# Mutating a minibinder against a MarR-type protein

Target, a bacterial HTH MarR-type domain-containing protein: MVQHSGPKPDHPEFSELAESLFSLIHYRSSVQKKCARLGEMECRFLNLLACQEKPVQMNTLAELLGVSESRITRLVERMVKKGLVTKHRSAQDRRSWNVGISTQGLDANMNVSAVSMEVQSELMANLPEEEREAIYRCVKTYIETFHKILENKDAELENAN

Starting binder, 63 residues: MSIKEFYKDIVYANFGGSEKKFKNQLKNYLKLVKELKKQGDIEGYKKRLKRYKFLKKIKKYIQ

Predicted complex (target, then binder):
């Protein structure tokens, strides 16, 4: 195969970094799916419930996840069918539904959270000890900067419509 | 210095942004681990006990 001899990017190592970051994000999503057999929204939902001290009303869940009430209703129905959450009428208002996490749901959420912690801990342990803090700071700055730029771009596109 | 802050950050991200919530979830997880042993699910018990011990070590590390 003949390699193209045209102009090359000014910063080829930055392009390789960007591809590597995309690959890591994709791989992390695959690990979550294998760990809990759940999609990203289901994992977010389950983690949200696991972090609450008591069952949460349906409309509050819609607000917390930033989705419609109809989407929350369907999500809750799927999660109840999987045995990961419970749905009960509110004791204070029998027309309201409260959603809580089941024992199976707690276990599933803990599996995802623990695997995430294991990966992060193993990463830290495998970095050269003397470079760990500097690497952490550099990556944190990179991610925060990238996030800020994307937020600004998103706002620009929203306003242009 | 930063290592403790690093582990605090990832605990907060994974367990609802509070050490109290992390401690509560870990306590509830231990109950599940003990129940698996009582039911005779030895493989489920061993796997989750190892995980519990790992998370308990992290809890000590961030205190």
């Amino acid at each position: 195969m003949v390699q193209h001899s045209g102009p090359k990017p000014d910063h080829p190592e930055f392009s390789e970094l960007a591809e590597s970051l995309f690959s890591l994000i994709h791989y992390r999503s695959s690990v979550q799916k294998k760990c809990a057999r759940l999609g990203e929204m289901e994992c977010r939902f389950l983690n949200l419930l696991a972090c609450q001290e008591k069952p949460v009303q349906m409309n509050t869940l819609a607000e917390l996840l930033g989705v419609s009430e109809s989407r929350i209703t369907r999500l809750v129905e799927r999660m109840v069918k999987k045995g990961l959450v419970t749905k009960h009428r509110s004791a204070q208002d029998r027309r309201s539904w409260n959603v809580g996490i089941s024992t199976q749901g707690l276990d599933a959420n803990m599996n995802v959270s623990a695997v995430s912690m294991e990966v992060q801990s193993e990463l830290m342990a495998n970095l050269p000890e003397e470079e760990r803090e500097a690497i952490y700071r550099c990556v944190k700055t990179y991610i925060e900067t990238f996030h800020k730029i994307l937020e600004n771009k998103d706002a620009e596109l929203e306003n242009a419509n | 210095m930063s290592i403790k802050e690093f582990y605090k950050d990832i605990v907060y991200a994974n367990f609802g942004g509070s050490e109290k919530k992390f401690k509560n979830q870990l306590k509830n997880y231990l109950k599940l681990v003990k129940e698996l042993k009582k039911q005779g699910d030895i493989e489920g018990y061993k796997k989750r006990l190892k995980r519990y011990k790992f998370l308990k070590k992290i809890k000590k590390y961030i205190q």

The site is mostly helical. Binder helix 1 runs along the target's S113 to Y136, helix 2 lies by its A50, C51 and L106, and helix 3 covers its D107 to S121. All structures and outcomes here are computed predictions; nothing was measured.

Each candidate is made from the working design, the best so far, and replaces it only if it fares better. Mutations are always in the binder, and the residues they contact are the target's.

## 1. K20→P, Y29→L

Q: In helix 2, K20 has no steady contact and Y29 rests on target M110. Are K20→P and Y29→L predicted to harm binding?

A: Yes, they are deleterious. The model cannot place this binder reliably. Proline may disrupt the helix, or leucine may cover M110 poorly.

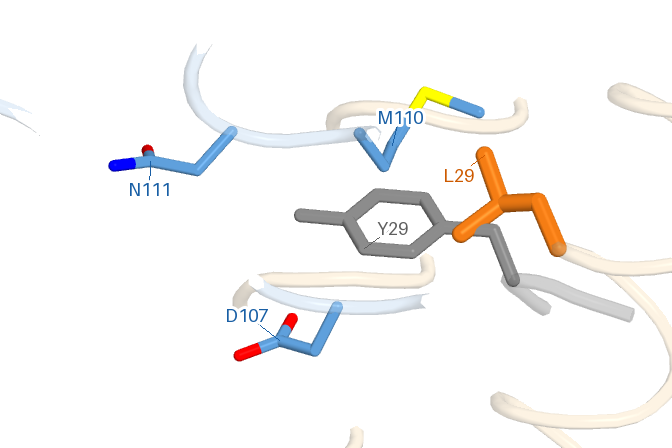
Y29→L near target D107, M110 and N111, with the old side chain gray, the new one orange and target residues blue. Throughout, dashed lines are the polar contacts of just the one model drawn; only those that persist from model to model count as bonds in the text.

## 2. F6→R, L32→R

Q: F6 in helix 1 touches target Q120, M124 and Y136; L32 in helix 2 touches T103 and D107. With F6→R and L32→R, is predicted binding tighter or looser?

A: Far looser, with no dependable pose. Two hydrophobic contacts give way to long, charged side chains, which are probably costly to bury.

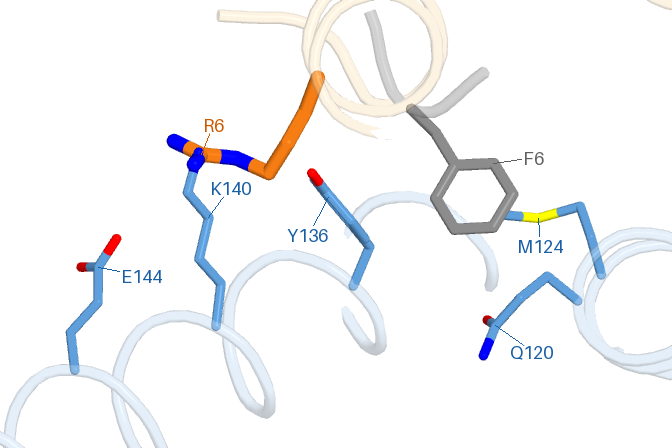
F6→R, laid onto the earlier pose, near target Q120, M124 and Y136.

## 3. L55→W

Q: L55 in helix 3 sits against target M110, A114 and M117. Would L55→W improve the predicted hit?

A: No, it is a lateral change. Tryptophan keeps A114 and M117 but loses M110, so extra bulk seems to buy nothing.

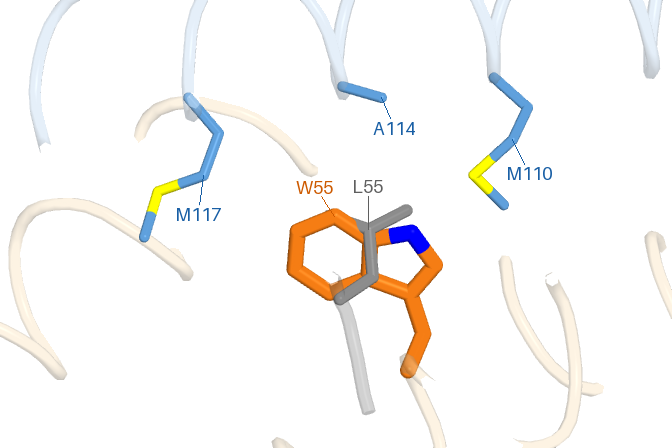
L55→W beside target M110, A114 and M117.

## 4. N28→K

Q: N28 in helix 2 only grazes target L106. Briefly: N28→K and predicted binding?

A: Improves it, and K28 enters the working design. Lysine lies against L106, probably because its longer hydrocarbon stem reaches the leucine while its charge stays exposed.

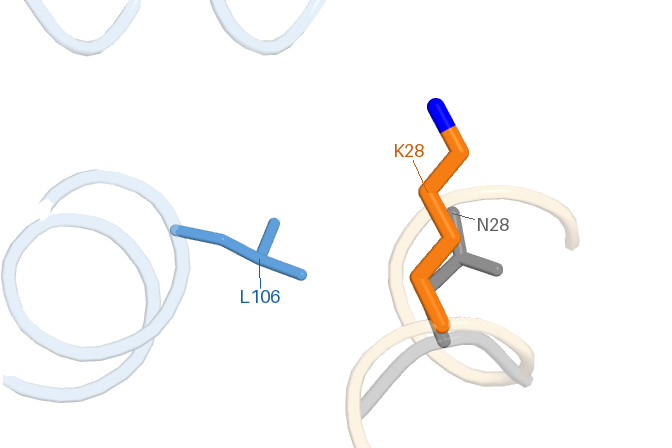
N28→K beside target L106.

## 5. D9→E, K21→W, Q25→G, L32→Y

Q: D9 hydrogen-bonds to target Y136, K21 touches C51, Q25 bonds to A50 and N109, and L32 meets T103 and D107. Are D9→E, K21→W, Q25→G and L32→Y deleterious in the model?

A: No, together they are neutral. E9 forms a salt bridge with target K140, and Y32 keeps leucine's partners. Glycine gives up Q25's bonds, while W21 reaches N109, M110 and S113, perhaps compensating.

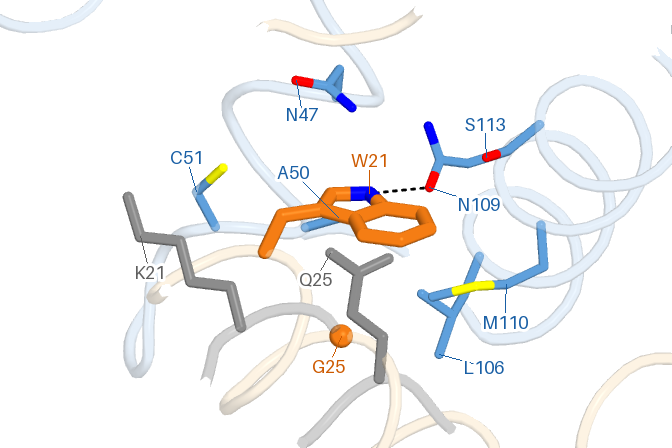
K21→W and Q25→G near target A50, C51, N109 and M110.

## 6. F15→S, K28→F

Q: F15 in helix 1 covers target M110, S113 and M117, and K28 touches L106. Do F15→S and K28→F tighten or loosen predicted binding?

A: They loosen it greatly, leaving the pose uncertain. Small, polar serine probably cannot cover the methionines, though F28 may share the blame.

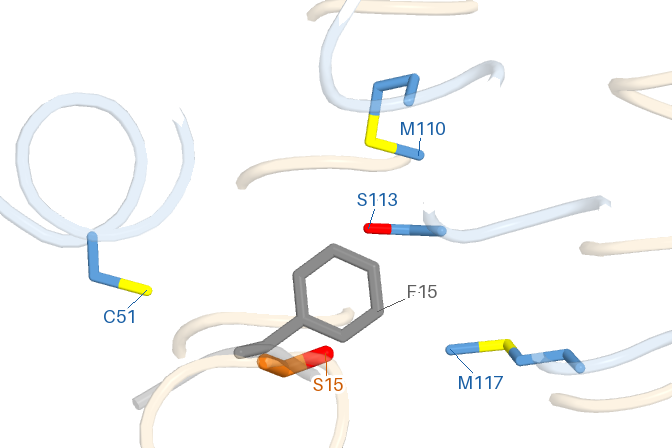
F15→S near target M110, S113 and M117.

## 7. I3→F

Q: I3, early in helix 1, has no lasting target contact. Would swapping in I3→F be a predicted improvement?

A: No, a setback. F3 reaches target M124 and R132 and makes a backbone bond to E133, but binder M1 loses its hold on M124 and E133. The ring may simply displace a neighbor in this sequence.

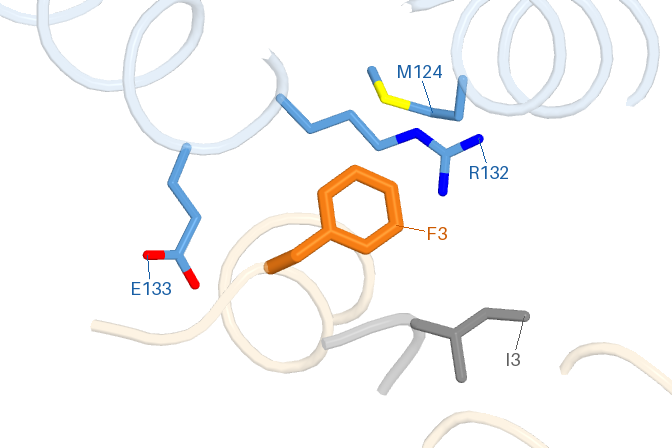
I3→F near target M124, R132 and E133, with the old binder laid onto the new pose.

## 8. M1→K, F15→L, Y29→V, R48→N

Q: M1 touches target M124, E133 and Y136, F15 and Y29 share M110, and R48 in helix 3 pairs with D107. Briefly: M1→K, F15→L, Y29→V, R48→N and expected binding?

A: They impair it. K1 only brushes E133, L15 keeps just M117, and N48 replaces the salt bridge with a hydrogen bond. V29 still meets M110. Several small losses probably add up.

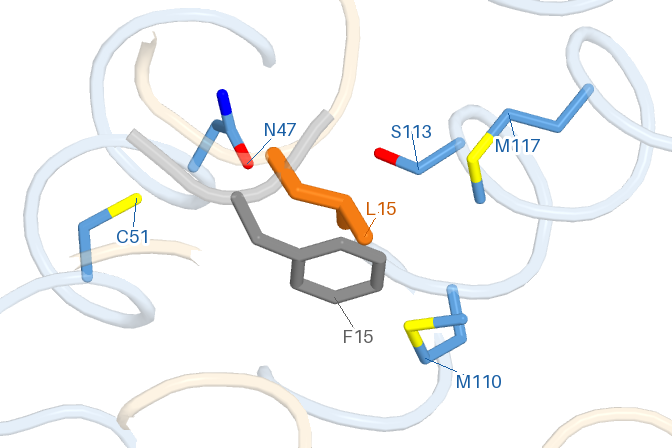
F15→L near target M110, S113 and M117.

## 9. F15→I, L32→H

Q: F15 spans target M110, S113 and M117; L32 meets T103 and D107. Are F15→I and L32→H predicted to be deleterious?

A: Yes, severely, and the binder shifts. I15 touches only S113, while H32 trades D107 for L106. A branched side chain seems a poor substitute for the broad ring, although histidine could contribute.

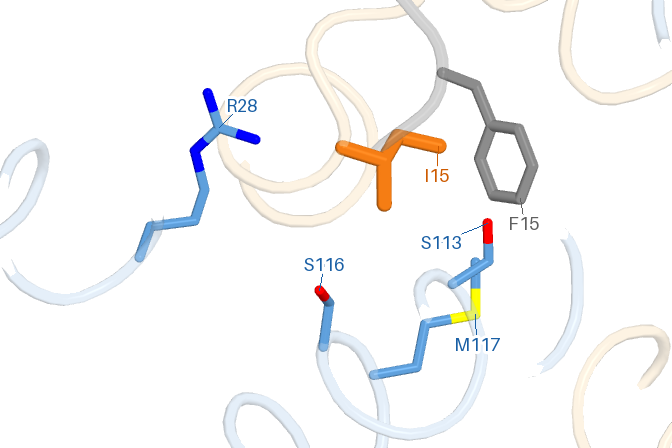
F15→I near target S113 and M117, with the old binder laid onto the new pose.

## 10. Y7→F, K23→E

Q: Y7 in helix 1 hydrogen-bonds to target S121; K23 in helix 2 has no regular partner. With Y7→F and K23→E, is modelled binding tighter or looser?

A: Tighter, and both join the working design. F7 nestles against Q120, S121 and M124, while E23 makes no steady contact. Dropping the hydroxyl may suit this partly nonpolar patch, but neither mutation is tested alone.

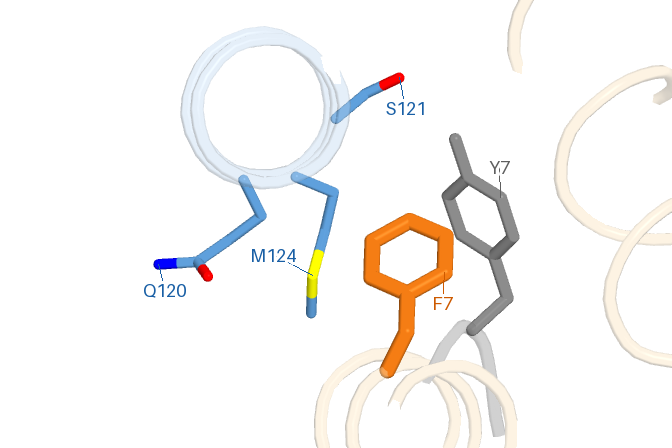
Y7→F beside target Q120, S121 and M124.

## 11. E23→K, K28→N, Q39→K, L55→F

Q: E23 and Q39 lack steady contacts, K28 now skims target Q52 and L106, and L55 touches M110, A114 and M117. Would E23→K, K28→N, Q39→K and L55→F improve the predicted hit?

A: No, they set it back. F55 keeps leucine's partners, both lysines stay free, and N28 touches L106 and bonds to the backbone of A50 and Q52. These contacts do not explain the decline, though two earlier mutations are undone.

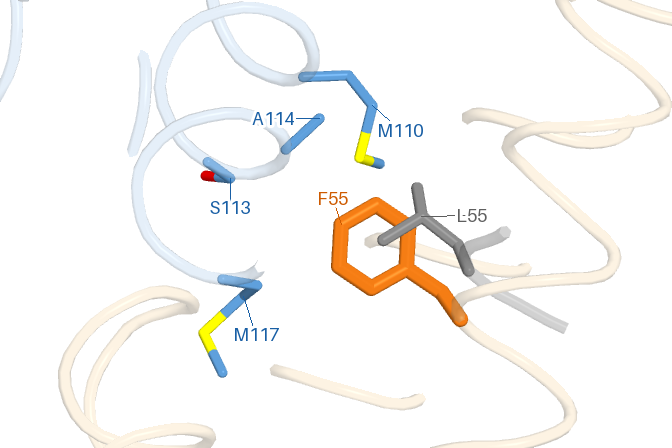
L55→F near target M110, A114 and M117.

## 12. I3→E, F6→I, F7→Y, N14→D

Q: In helix 1, I3, F6 and F7 now surround target M124, while N14 bonds to N47 and S113. Briefly: I3→E, F6→I, F7→Y, N14→D and predicted binding?

A: They weaken it. E3 pairs with target R132 and Y7 keeps the same neighbors, but I6 leaves M124 and D14 bonds to S116 instead of S113. Poorer hydrophobic cover of M124 may outweigh the salt bridge.

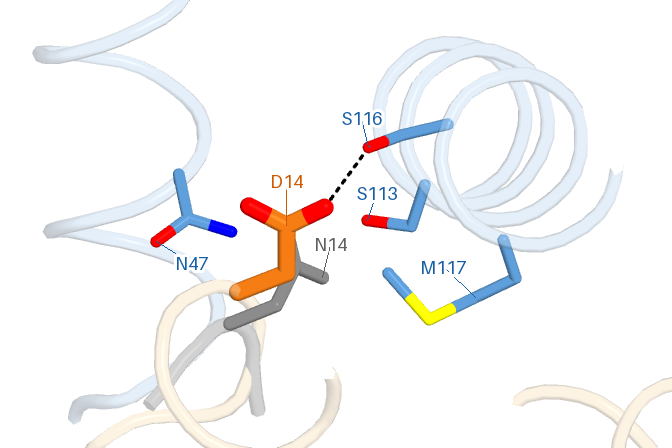
N14→D near target N47, S113, S116 and M117.

## 13. M1→G, R48→Y, R51→V, F54→L

Q: M1 touches target Y136. In helix 3, R48 and R51 both pair with D107, and F54 lies on M117 and E118. Are M1→G, R48→Y, R51→V and F54→L expected to hurt binding?

A: Yes, badly. G1 hardly reaches the target, V51 loses N111, and L54 keeps its partners. Y48 hydrogen-bonds to D107 and N111, but both salt bridges vanish, a plausible cause given this acidic spot.

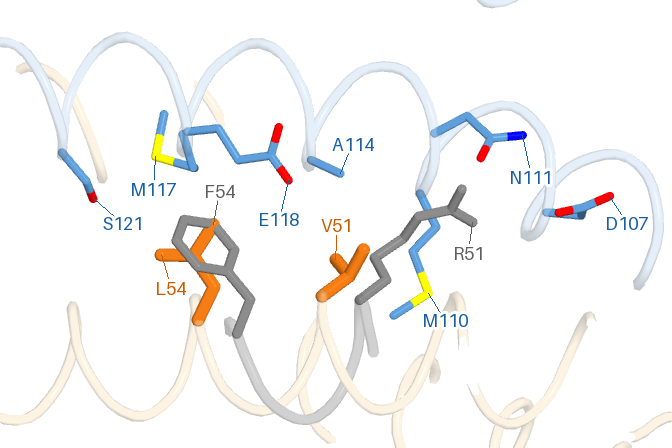
R51→V and F54→L near target D107, N111, M117 and E118.

## 14. M1→N, I3→L, F15→E, F54→M

Q: M1 meets target Y136, I3 meets M124 and R132, F15 meets M110 and S113, and F54 meets M117 and E118. Do M1→N, I3→L, F15→E and F54→M make predicted binding tighter or looser?

A: Much looser. N1 detaches, L3 leaves M124, and M54 touches only A114. E15 gains a salt bridge to target R28 but abandons M110, so lost hydrophobic packing probably dominates.

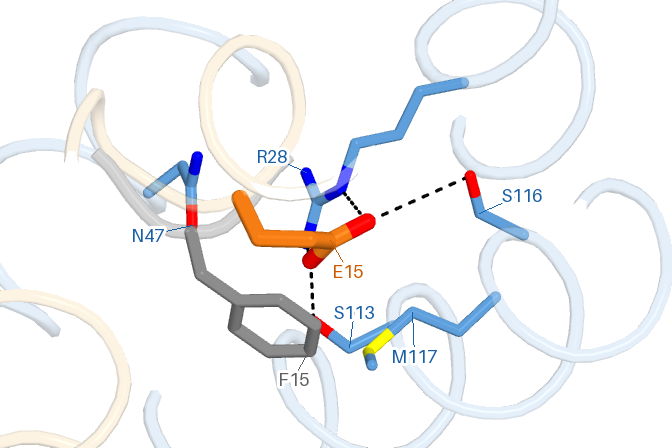
F15→E near target R28, S113 and M117, with the old binder laid onto the new pose.

## 15. F6→I, Q25→F, L32→Y, R51→T

Q: F6 touches target M124 and Y136, Q25 touches A50, L32 touches T103 and D107, and R51 bonds to D107 and N111. Would F6→I, Q25→F, L32→Y and R51→T be an upgrade in the model?

A: No, a step back. I6 and Y32 hold their places, and F25 spreads onto C51, L106 and M110. T51 retains only M110, suggesting that the added packing cannot replace arginine's polar bonds.

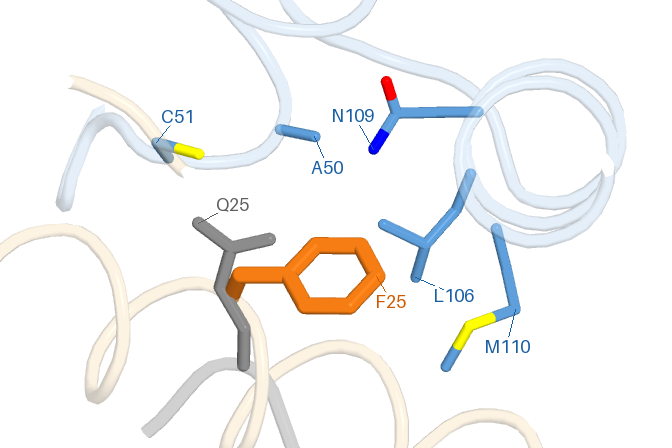
Q25→F near target A50, C51, L106 and M110.

## 16. M1→V, V11→E

Q: M1 rests on target Y136, and V11 in helix 1 on M117. Briefly: M1→V, V11→E and computed binding?

A: They impair it sharply. V1 keeps Y136 and adds a backbone bond to E133. E11 presses a charge against nonpolar M117, the likelier problem, and nearby binder residues N14 and F15 lose contacts.

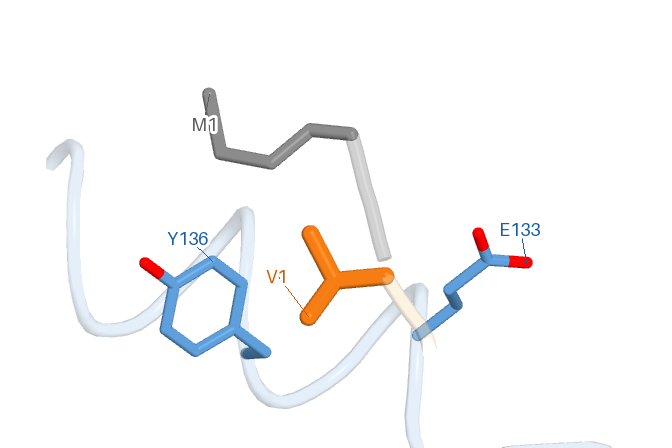
M1→V near target E133 and Y136, with the old binder laid onto the new pose.

## 17. F6→L, N14→F, Q25→K, L55→F

Q: F6 touches target M124 and Y136, N14 bonds to N47 and S113, Q25 touches A50, and L55 lies across M110, A114 and M117. Are F6→L, N14→F, Q25→K and L55→F deleterious to predicted binding?

A: Yes, strongly. K25 gains hydrogen bonds and F55 adds S113, but L6 loses M124 and F14 cannot bond to S113. Those losses, or crowding by the new rings, may be responsible.

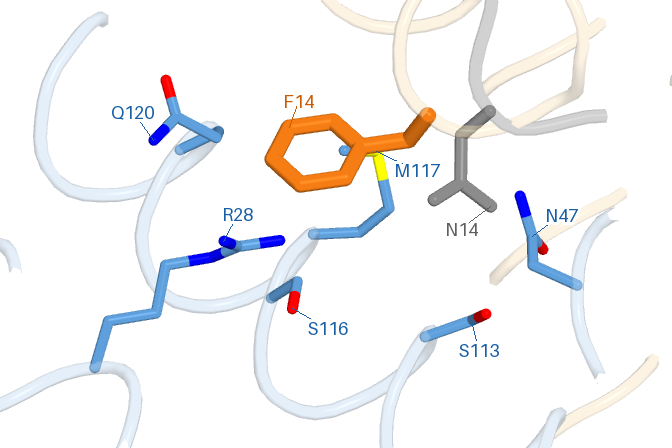
N14→F near target N47, S113, S116 and M117.

## 18. M1→S, I3→F, N14→E, N24→I

Q: M1 touches target Y136, I3 touches M124 and R132, N14 bonds to N47 and S113, and N24 in helix 2 has no steady partner. With M1→S, I3→F, N14→E and N24→I, is predicted binding tighter or looser?

A: Tighter, and all four are kept. E14 preserves both bonds and adds a salt bridge to target R28, I24 meets C51 and E53, and F3 fits against M124, L127 and R132. S1 makes no steady contact. I3→F hurt on its own in candidate 7; here it may no longer compete with M1. No single mutation can be credited.

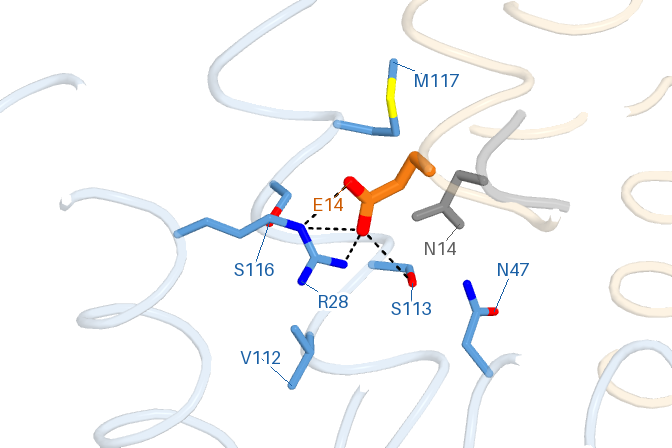
N14→E near target R28, N47, S113 and M117.

## What this target wants

Candidate 18 is the best overall, with a confidently modelled interface and far better predicted binding than the start. It carries M1→S, I3→F, Y7→F, N14→E, K23→E, N24→I and N28→K.

Final binder: SSFKEFFKDIVYAEFGGSEKKFEIQLKKYLKLVKELKKQGDIEGYKKRLKRYKFLKKIKKYIQ

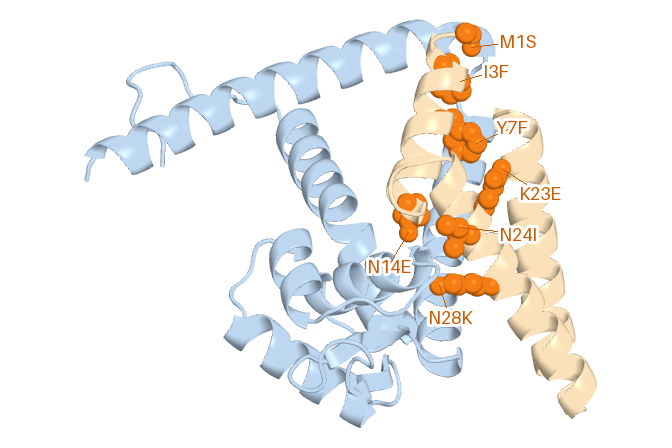
The final complex, target pale blue and binder pale orange, with side chains that differ from the start as orange spheres.

The predictions favor hydrophobic cover of the target's methionines. Binder F6 and F7 surround M124, joined by F3 when position 1 is small. Binder V11, F15, Y29, F54, L55 and I58 cover M110 and M117. Every candidate replacing F15 fares worse, though each carries other mutations too.

Around that core, they favor glutamate at binder position 14 to reach target R28, and arginines at 48 and 51 facing D107 and N111. On helix 2, they favor isoleucine at 24 by target C51 and the long lysine at 28 by L106.

They disfavor charges at 6, 11 and 15, smaller side chains at 6 and 15, and removal of the arginines, all inferred from combined mutations. Extra bulk at 55 brings no predicted gain, and new contacts often fail to help when established ones are lost.